# A nanobody against a bacterial stress-response A/B barrel protein

The starting design was a nanobody whose three binding loops, CDR1 to CDR3, rested against a helical stretch and adjoining strand of a bacterial stress-response A/B barrel domain-containing protein. All structures and binding effects described here were computed, and none was measured.

Target sequence: MASPLWQGADMLHHVVLLRFTAATTPSDIAEISQRFAALPARIAGIQSFAGGPDCSPEGLQQGFTHGWLLSFADAAARDGYLHHPAHLDFVSFLKPFVDDVLVSDFHAS

Starting binder sequence: QVKLQQSGGGLVQPGGSLRLSCAASESDIEYYNPGWYRQAPGNQRELVATIKKSGRINYADSVKGRFTISRDNAKNTVYLQMNNLEPGDTAVYYCNLKDIFSTNDDDNYWGQGTQVTVSS

A model of the two together, with the target as the first chain:
């Protein structure tokens, strides 16, 4: 109770699932993945970054073939990421290839 | 800057049908999640129907089975077919385009509204 003893208790996790258009190629997805993975070097506040193709066997993906998980110290860091010019540029590049996106933000417990 | 021009609407008897249209300019609707909303006097604006870029459709419970939302990307137009109209459907109807990666209200465009009146 004297002070926070764990760093992950209040971390904010940002989950992004993407559903690509039928015209989107594996080469397009590779470039999208590369550009996404380049953001941590350009945007302060991203504590962790992971992503890749779905490998779930349950068949519940609803067409979302790829996911990414980013972590932030708090909501202010997440908001700074969302409005950062590098992120906005990435979204502009990404938008033509995507026909749906699912985003969920939550604090880890 | 996306501009939305609505057409259709008017006065109709109960049980009748109307088709609303919403034509976009300055940008392609392909990159948006279109929707229709309505507002009766003294009420808050409420969702009627949405159609995602992916094709996924959602309807308000009060209009399911009677209304159909559709889009024609080639004509850059969103439609709302309204069948079996009831007096409770009387409202100003607004089309809306929301960016699929919307981060604020600046990525959210509205048509001018069209009156639908269901009266005997």
């Amino acid at each position: 109770m004297a002070s926070p003893l764990w760093q992950g208790a209040d971390m904010l996790h940002h989950v992004v699932l993407l559903r690509f258009t039928a015209a989107t190629t594996p080469s397009d997805i590779a470039e999208i993945s590369q550009r996404f993975a380049a953001l941590p070097a350009r945007i302060a506040g991203i504590q962790s970054f992971a992503g890749g193709p779905d490998c779930s066997p349950e068949g519940l993906q609803q067409g979302f073939t790829h996911g990414w998980l980013l972590s932030f110290a708090d909501a202010a860091a997440r908001d700074g990421y969302l409005h950062h010019p590098a992120h906005l540029d990435f979204v502009s590049f990404l938008k033509p290839f995507v026909d749906d996106v699912l985003v969920s933000d939550f604090h880890a417990s | 800057q996306v501009k939305l021009q609505q057409s259709g609407g008017g006065l109709v008897q109960p049980g009748g049908s109307l088709r609303l249209s919403c034509a976009a300019s300055e940008s392609d609707i392909e990159y948006y999640n279109p929707g229709w909303y309505r507002q009766a006097p003294g009420n808050q604006r409420e969702l009627v129907a949405t159609i995602k870029k992916s094709g996924r459709i959602n309807y308000a419970d009060s209009v399911k089975g009677r209304f159909t939302i559709s889009r024609d990307n080639a004509k850059n137009t969103v439609y709302l077919q309204m069948n079996n109209l009831e007096p409770g459907d009387t409202a100003v109807y607004y089309c809306n385009l929301k960016d699929i990666f919307s981060t604020n209200d600046d990525d959210n465009y509205w048509g001018q509204g069209t009156q639908v009146t269901v009266s005997s």

Numbering runs sequentially along each chain, without an antibody scheme. The binder's CDR2 met the target's acidic Asp99 and Asp100, its CDR1 touched target Pro96, and its CDR3 set Phe101 into a largely hydrophobic patch. Each design made substitutions in the best binder so far, called the baseline.

## CDR1 and CDR2 along the helix end and strand

Binding after the change of tyrosine 31 to phenylalanine was predicted to be about the same. The ring still lay against target Pro96 and also reached target Lys95, while binder Phe101 lost touch with target Leu18. The hydroxyl appeared dispensable, but the starting design remained the baseline.

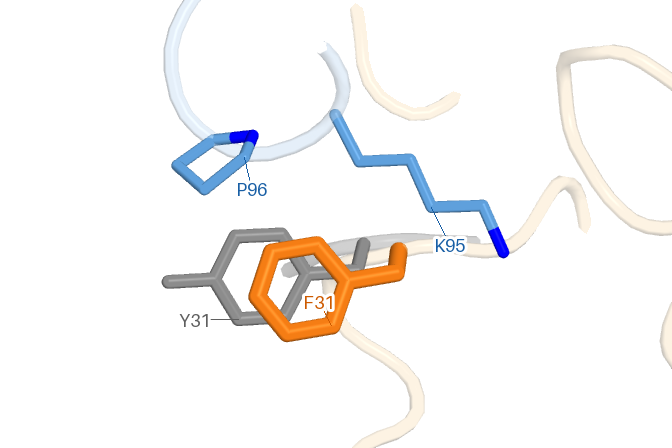
Tyrosine 31 (gray) to phenylalanine (orange), with target Lys95 and Pro96 (blue). Here and below, any dashes link polar atoms that lie close in one sampled model; the text follows the consensus of the predictions, so the two can differ.

With serine 54 changed to glutamine, affinity was expected to fall. Serine had formed a backbone-to-backbone hydrogen bond with target Asp99 and another hydrogen bond with target Asp100. The variant could not be placed reliably, perhaps because so close an approach left little room for a longer side chain.

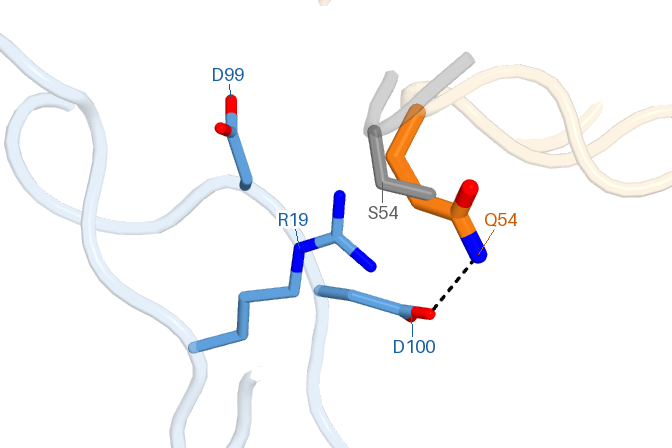
Serine 54 to glutamine, with target Arg19, Asp99 and Asp100.

For arginine 56 to lysine, computed affinity showed no real departure from the baseline, which stood. Arginine had formed a salt bridge with target Asp100 but lay near the like charge of target Arg19. Lysine kept no stable contact, so an attraction and a repulsion may have disappeared together.

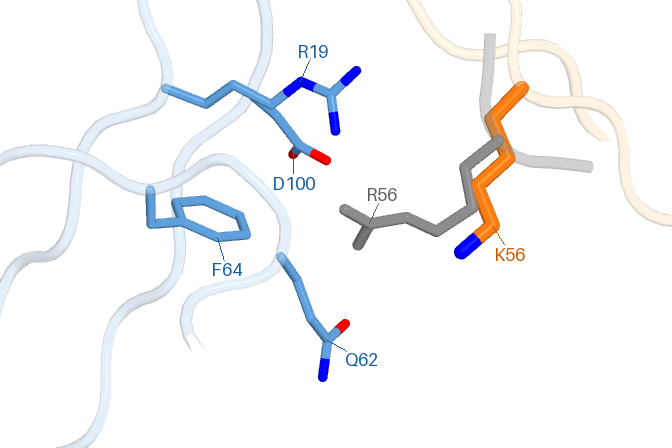
Arginine 56 to lysine, with target Arg19, Gln62, Phe64 and Asp100.

## Around target Lys95 and Asp100

Once serine 54 to asparagine and aspartate 99 to glutamate were introduced, the nanobody became a weaker binder in the model. Both lengthened residues with close polar contacts, the serine to the target strand and the aspartate through a salt bridge to target Lys95. No dependable pose emerged to show which mattered.

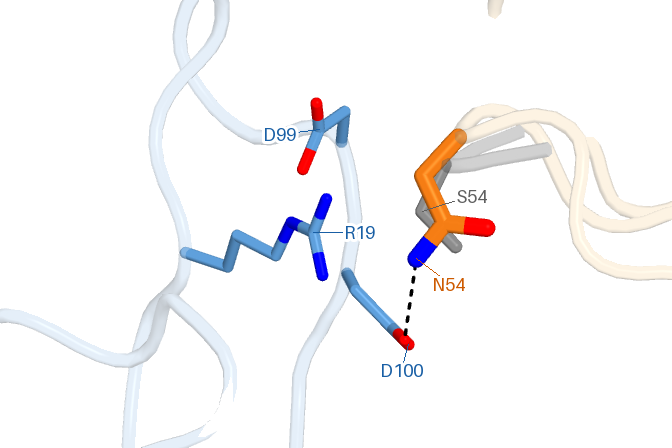
Serine 54 to asparagine, with target Arg19, Asp99 and Asp100.

Predicted binding after tyrosine 31 to glutamine and aspartate 99 to arginine was weaker. The design removed the ring from target Pro96 and put a positive charge where an acid had paired with target Lys95. Repulsion was plausible, although the geometry was uncertain.

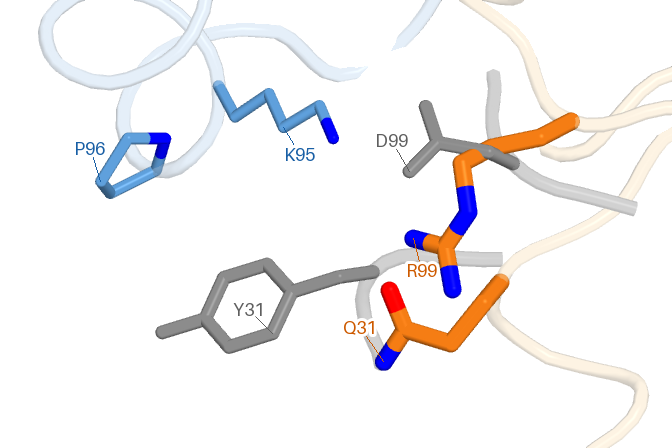
Aspartate 99 to arginine and tyrosine 31 to glutamine, with target Lys95 and Pro96.

When the binder carried lysine 52 to glutamate and isoleucine 100 to valine, its modelled affinity fell. Lysine had paired with target Asp100, and isoleucine had leaned on target Val98. Setting acid against acid or trimming the hydrophobic contact could each explain why the design found no clear position.

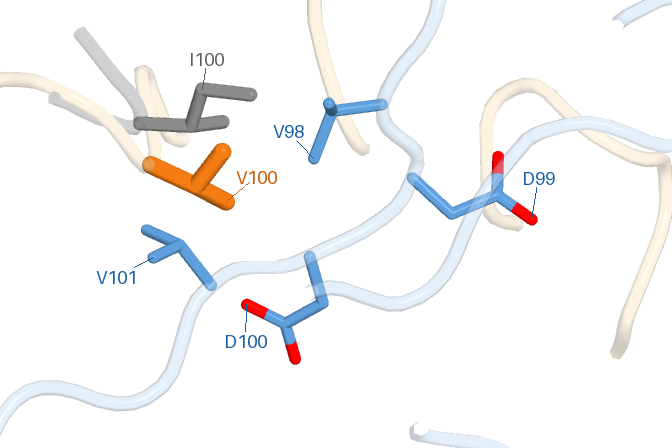
Isoleucine 100 to valine, with target Val98, Asp99, Asp100 and Val101.

## The target backbone from Lys95 to Asp99

For tyrosine 31 to serine, lysine 53 to arginine and arginine 56 to tyrosine, computed affinity declined from the baseline. Binder Lys53 had donated hydrogen bonds to the backbone of target Lys95 and Val98, an arrangement that arginine's broad tip might not reproduce. The ring on target Pro96 and a charge facing target Asp100 also went, and the unresolved pose left the cause open.

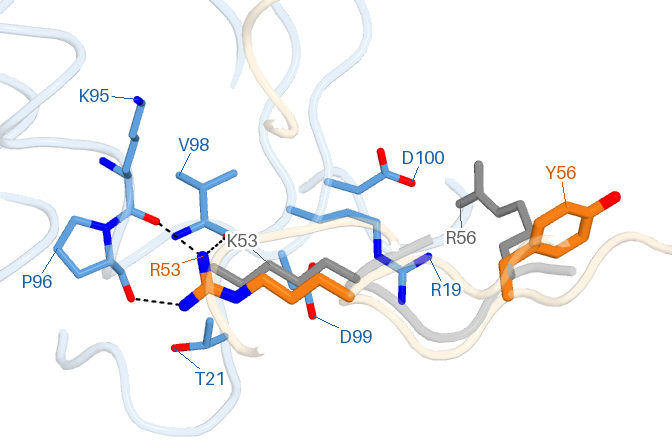
Lysine 53 to arginine and arginine 56 to tyrosine, with target Arg19, Lys95, Val98 and Asp100.

Once lysine 53 to tyrosine and aspartate 99 to isoleucine were made, the nanobody was predicted to bind more weakly. The original residues had held target Lys95 by its backbone and its charge, respectively. Neither replacement offered the same chemistry, and the complex was poorly defined.

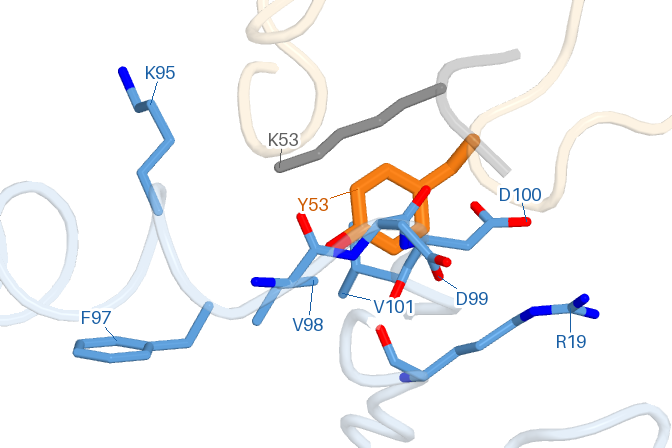
Lysine 53 to tyrosine, overlaid on the earlier pose, with target Lys95, Val98 and Asp99.

Binding after lysine 53 to methionine alone was computed to be weaker. Methionine has roughly lysine's reach and might still have lain along target Val98 and Asp99, but its side chain cannot donate hydrogen bonds. No reliable pose formed, suggesting that the amino group's hold on the target backbone mattered.

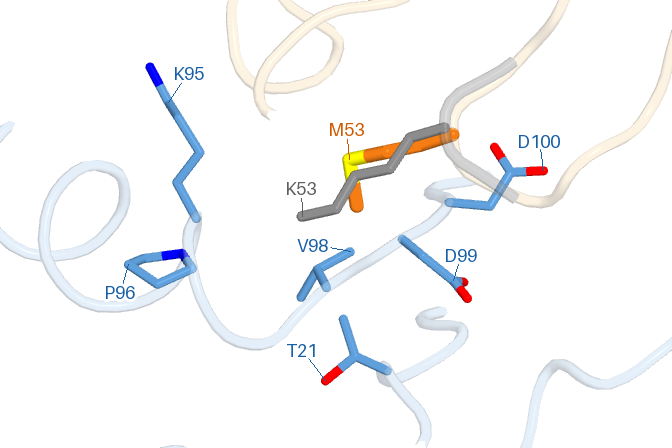
Lysine 53 to methionine, overlaid on the earlier pose, with target Lys95, Val98 and Asp99.

With tyrosine 31 changed to tryptophan and lysine 52 to asparagine, affinity was expected to drop. The ring beside target Pro96 grew, and the lysine paired with target Asp100 became short and neutral. Either could have unsettled the placement, and the starting design was still the baseline.

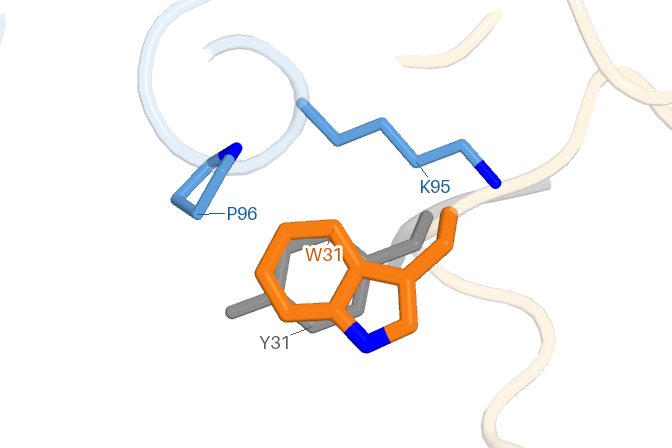
Tyrosine 31 to tryptophan, with target Lys95 and Pro96.

## CDR3 and the helical face

For threonine 103 to isoleucine, predicted affinity improved over the baseline. Threonine had only grazed target His83, whereas isoleucine settled against both that residue and target Leu82, probably because a larger, nonpolar side chain covered this surface better. Binder Lys52 also gained packing against target Asp100. This design became the baseline.

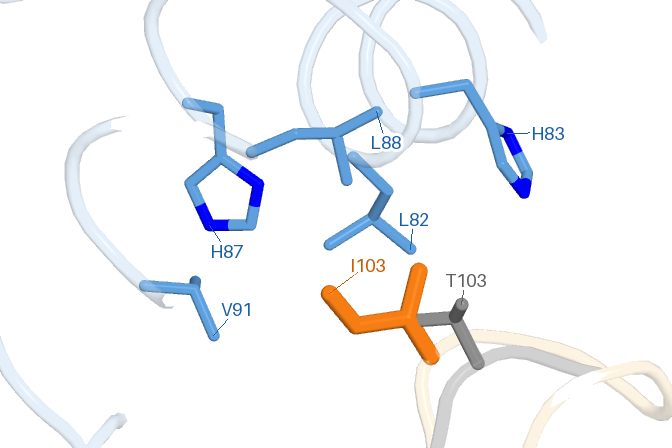
Threonine 103 to isoleucine, with target Leu82, His83, His87, Leu88 and Val91.

Once tyrosine 31 to methionine, aspartate 99 to glutamine and asparagine 104 to histidine were added, the nanobody became a far weaker binder in the model. It gave up a ring against target Lys95 and Pro96 and the salt bridge to that lysine, while the asparagine had merely brushed target His83. The pose was uncertain, and the effects could not be separated.

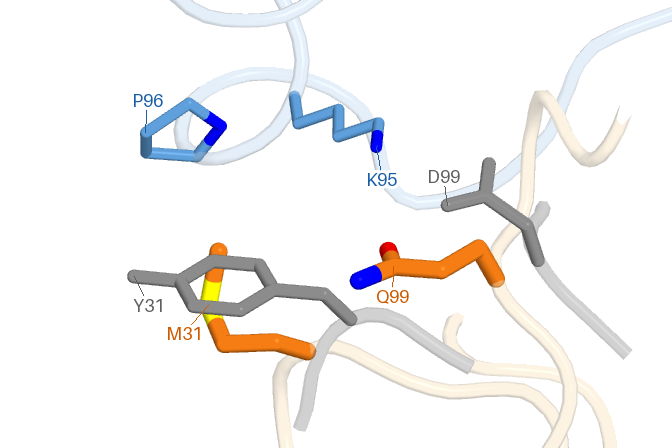
Tyrosine 31 to methionine and aspartate 99 to glutamine, with target Lys95 and Pro96.

Predicted binding after aspartate 99 to serine and phenylalanine 101 to tyrosine was much weaker. The phenylalanine had nestled among target Leu18, Val91, Leu94, Lys95, Val98 and Val101. Burying a hydroxyl there may have been costly, although this poorly placed design also lacked the acid facing target Lys95.

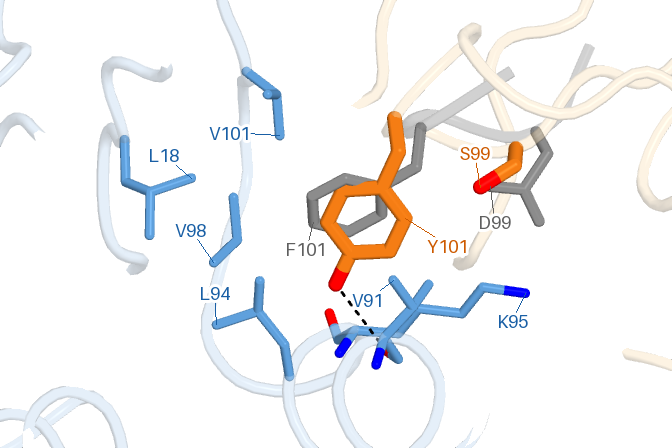
Phenylalanine 101 to tyrosine and aspartate 99 to serine, with target Leu18, Val91, Leu94, Lys95, Val98 and Val101.

When the binder carried serine 54 to leucine, aspartate 99 to asparagine and phenylalanine 101 to proline, its computed affinity fell sharply. Proline was unlikely to fill the ring's hydrophobic site, leucine added bulk beside target Asp99, and asparagine offered target Lys95 no charge. No convincing complex remained to distinguish these explanations.

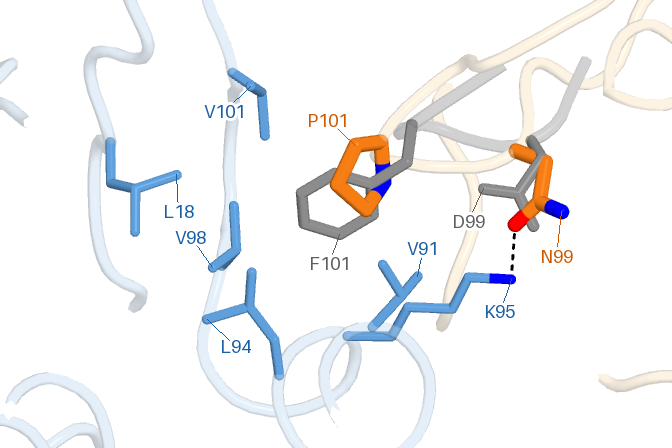
Phenylalanine 101 to proline and aspartate 99 to asparagine, with target Leu18, Val91, Leu94, Lys95, Val98 and Val101.

## The acidic strand and the rim of the interface

For lysine 52 to glycine, serine 54 to asparagine and aspartate 99 to serine, modelled affinity declined steeply from the baseline. The salt bridge partners of target Asp100 and Lys95 were both removed, and the small residue against target Asp99 was enlarged. Any of these might have cost the binder its defined position.

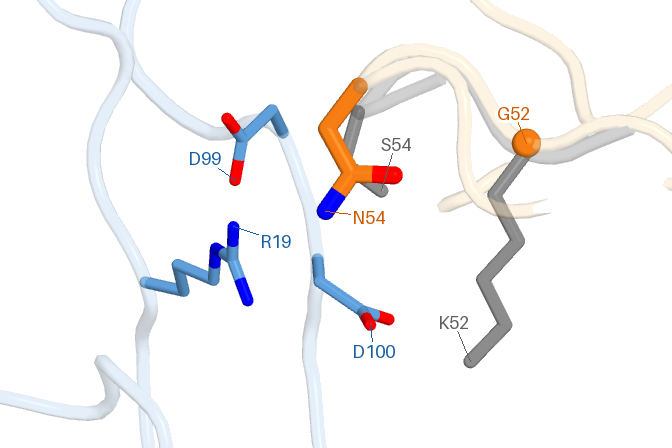
Serine 54 to asparagine and lysine 52 to glycine, overlaid on the earlier pose, with target Arg19, Asp99 and Asp100.

Once tyrosine 31 to phenylalanine, arginine 56 to lysine and asparagine 108 to isoleucine were introduced, the nanobody was predicted to bind more tightly. Either ring lay against target Lys95 and Pro96, and the other two positions made no lasting contact before or after, so the contacts did not explain the gain. The first two substitutions had each been neutral in the starting design, but the third was never tried alone. All three were carried forward.

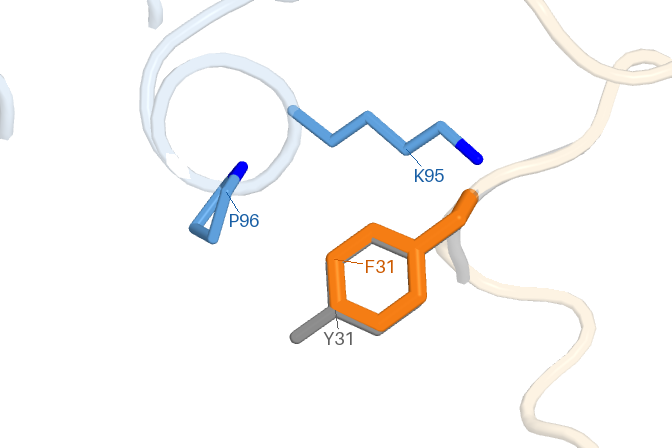
Tyrosine 31 to phenylalanine, with target Lys95 and Pro96.

Binding after aspartate 99 to proline and asparagine 104 to serine was computed to be stronger. The salt bridge to target Lys95 and the light touch on target His83 both vanished, with no stable contacts replacing them. Proline restricts the backbone and may have steadied CDR3, although its effect was not isolated. Both substitutions entered the baseline, showing that this salt bridge was dispensable here, even though earlier designs that altered it had fared poorly.

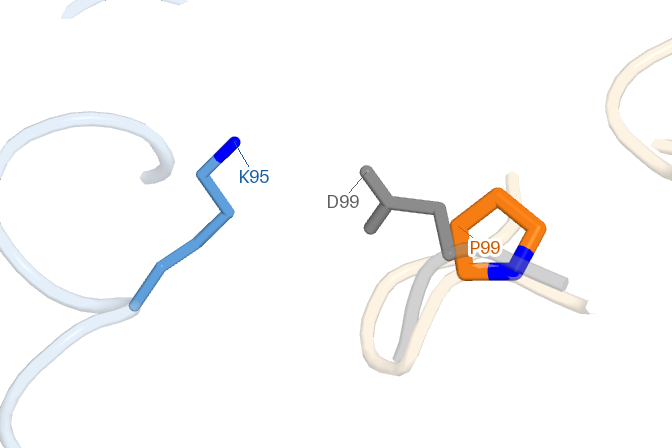
Aspartate 99 to proline, with target Lys95.

With phenylalanine 31 changed to leucine and serine 54 to threonine, affinity was expected to fall greatly. Leucine removed the flat ring from target Lys95 and Pro96, while threonine's extra methyl may have crowded the backbone hydrogen bond to target Asp99. The design had no trustworthy pose and was set aside.

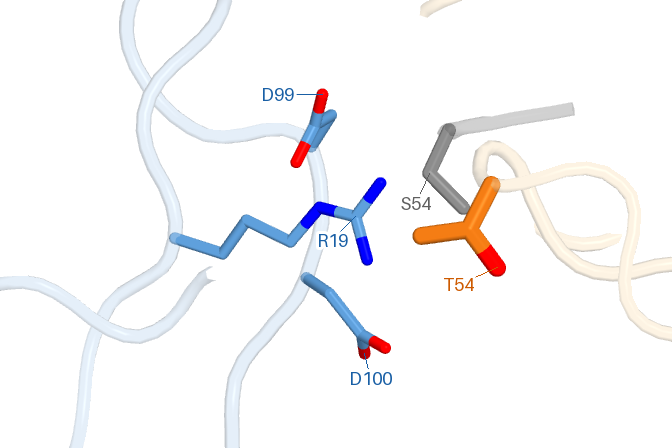
Serine 54 to threonine, with target Arg19, Asp99 and Asp100.

For tyrosine 32 to phenylalanine and lysine 98 to arginine, predicted affinity improved over the baseline. Neither position consistently touched the target before or after, so an effect on loop shape could only be conjectured. Both substitutions were kept.

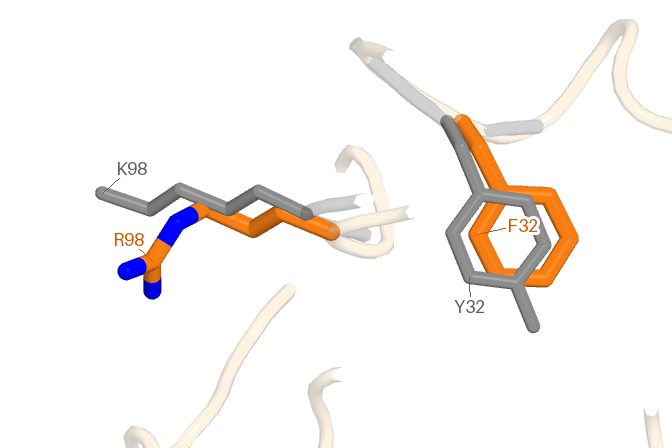
Tyrosine 32 to phenylalanine and lysine 98 to arginine, with no target residue near enough to draw.

## The interface as a whole

That last design was the best overall, with a confidently modelled interface and predicted binding far better than at the start. It differed from the starting binder by Phe31, Phe32, Lys56, Arg98, Pro99, Ile103, Ser104 and Ile108.

Final binder sequence: QVKLQQSGGGLVQPGGSLRLSCAASESDIEFFNPGWYRQAPGNQRELVATIKKSGKINYADSVKGRFTISRDNAKNTVYLQMNNLEPGDTAVYYCNLRPIFSISDDDIYWGQGTQVTVSS

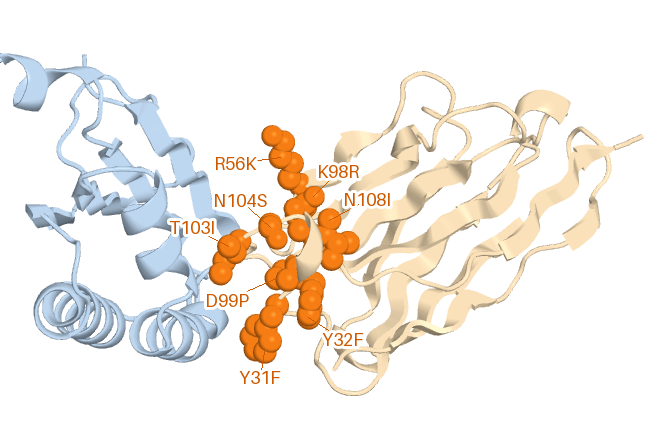
The final complex, with the target pale blue, the binder pale orange and side chains that differ from the start as orange spheres.

The predictions favored a binder that joined hydrophobic packing on the helices to a close polar fit along the strand. Binder Phe101 filled the main hydrophobic patch, Ile103 extended the contact to target Leu82 and His83, and phenylalanine or tyrosine at binder position 31 covered target Lys95 and Pro96. In CDR2, they favored Lys52 opposite target Asp100, Lys53 donating hydrogen bonds to the target backbone, and a small Ser54 against target Asp99. Salt bridges from binder positions 56 and 99 were not required, and some gains came through residues with no stable target contact.

The clearest substitutions to avoid were methionine at binder position 53 and glutamine at 54, each unfavorable alone. Other enlargements at 54, loss of the positive charge at 52, nonaromatic residues at 31 and replacement of Phe101 were also disfavored, though they were tested only alongside other changes.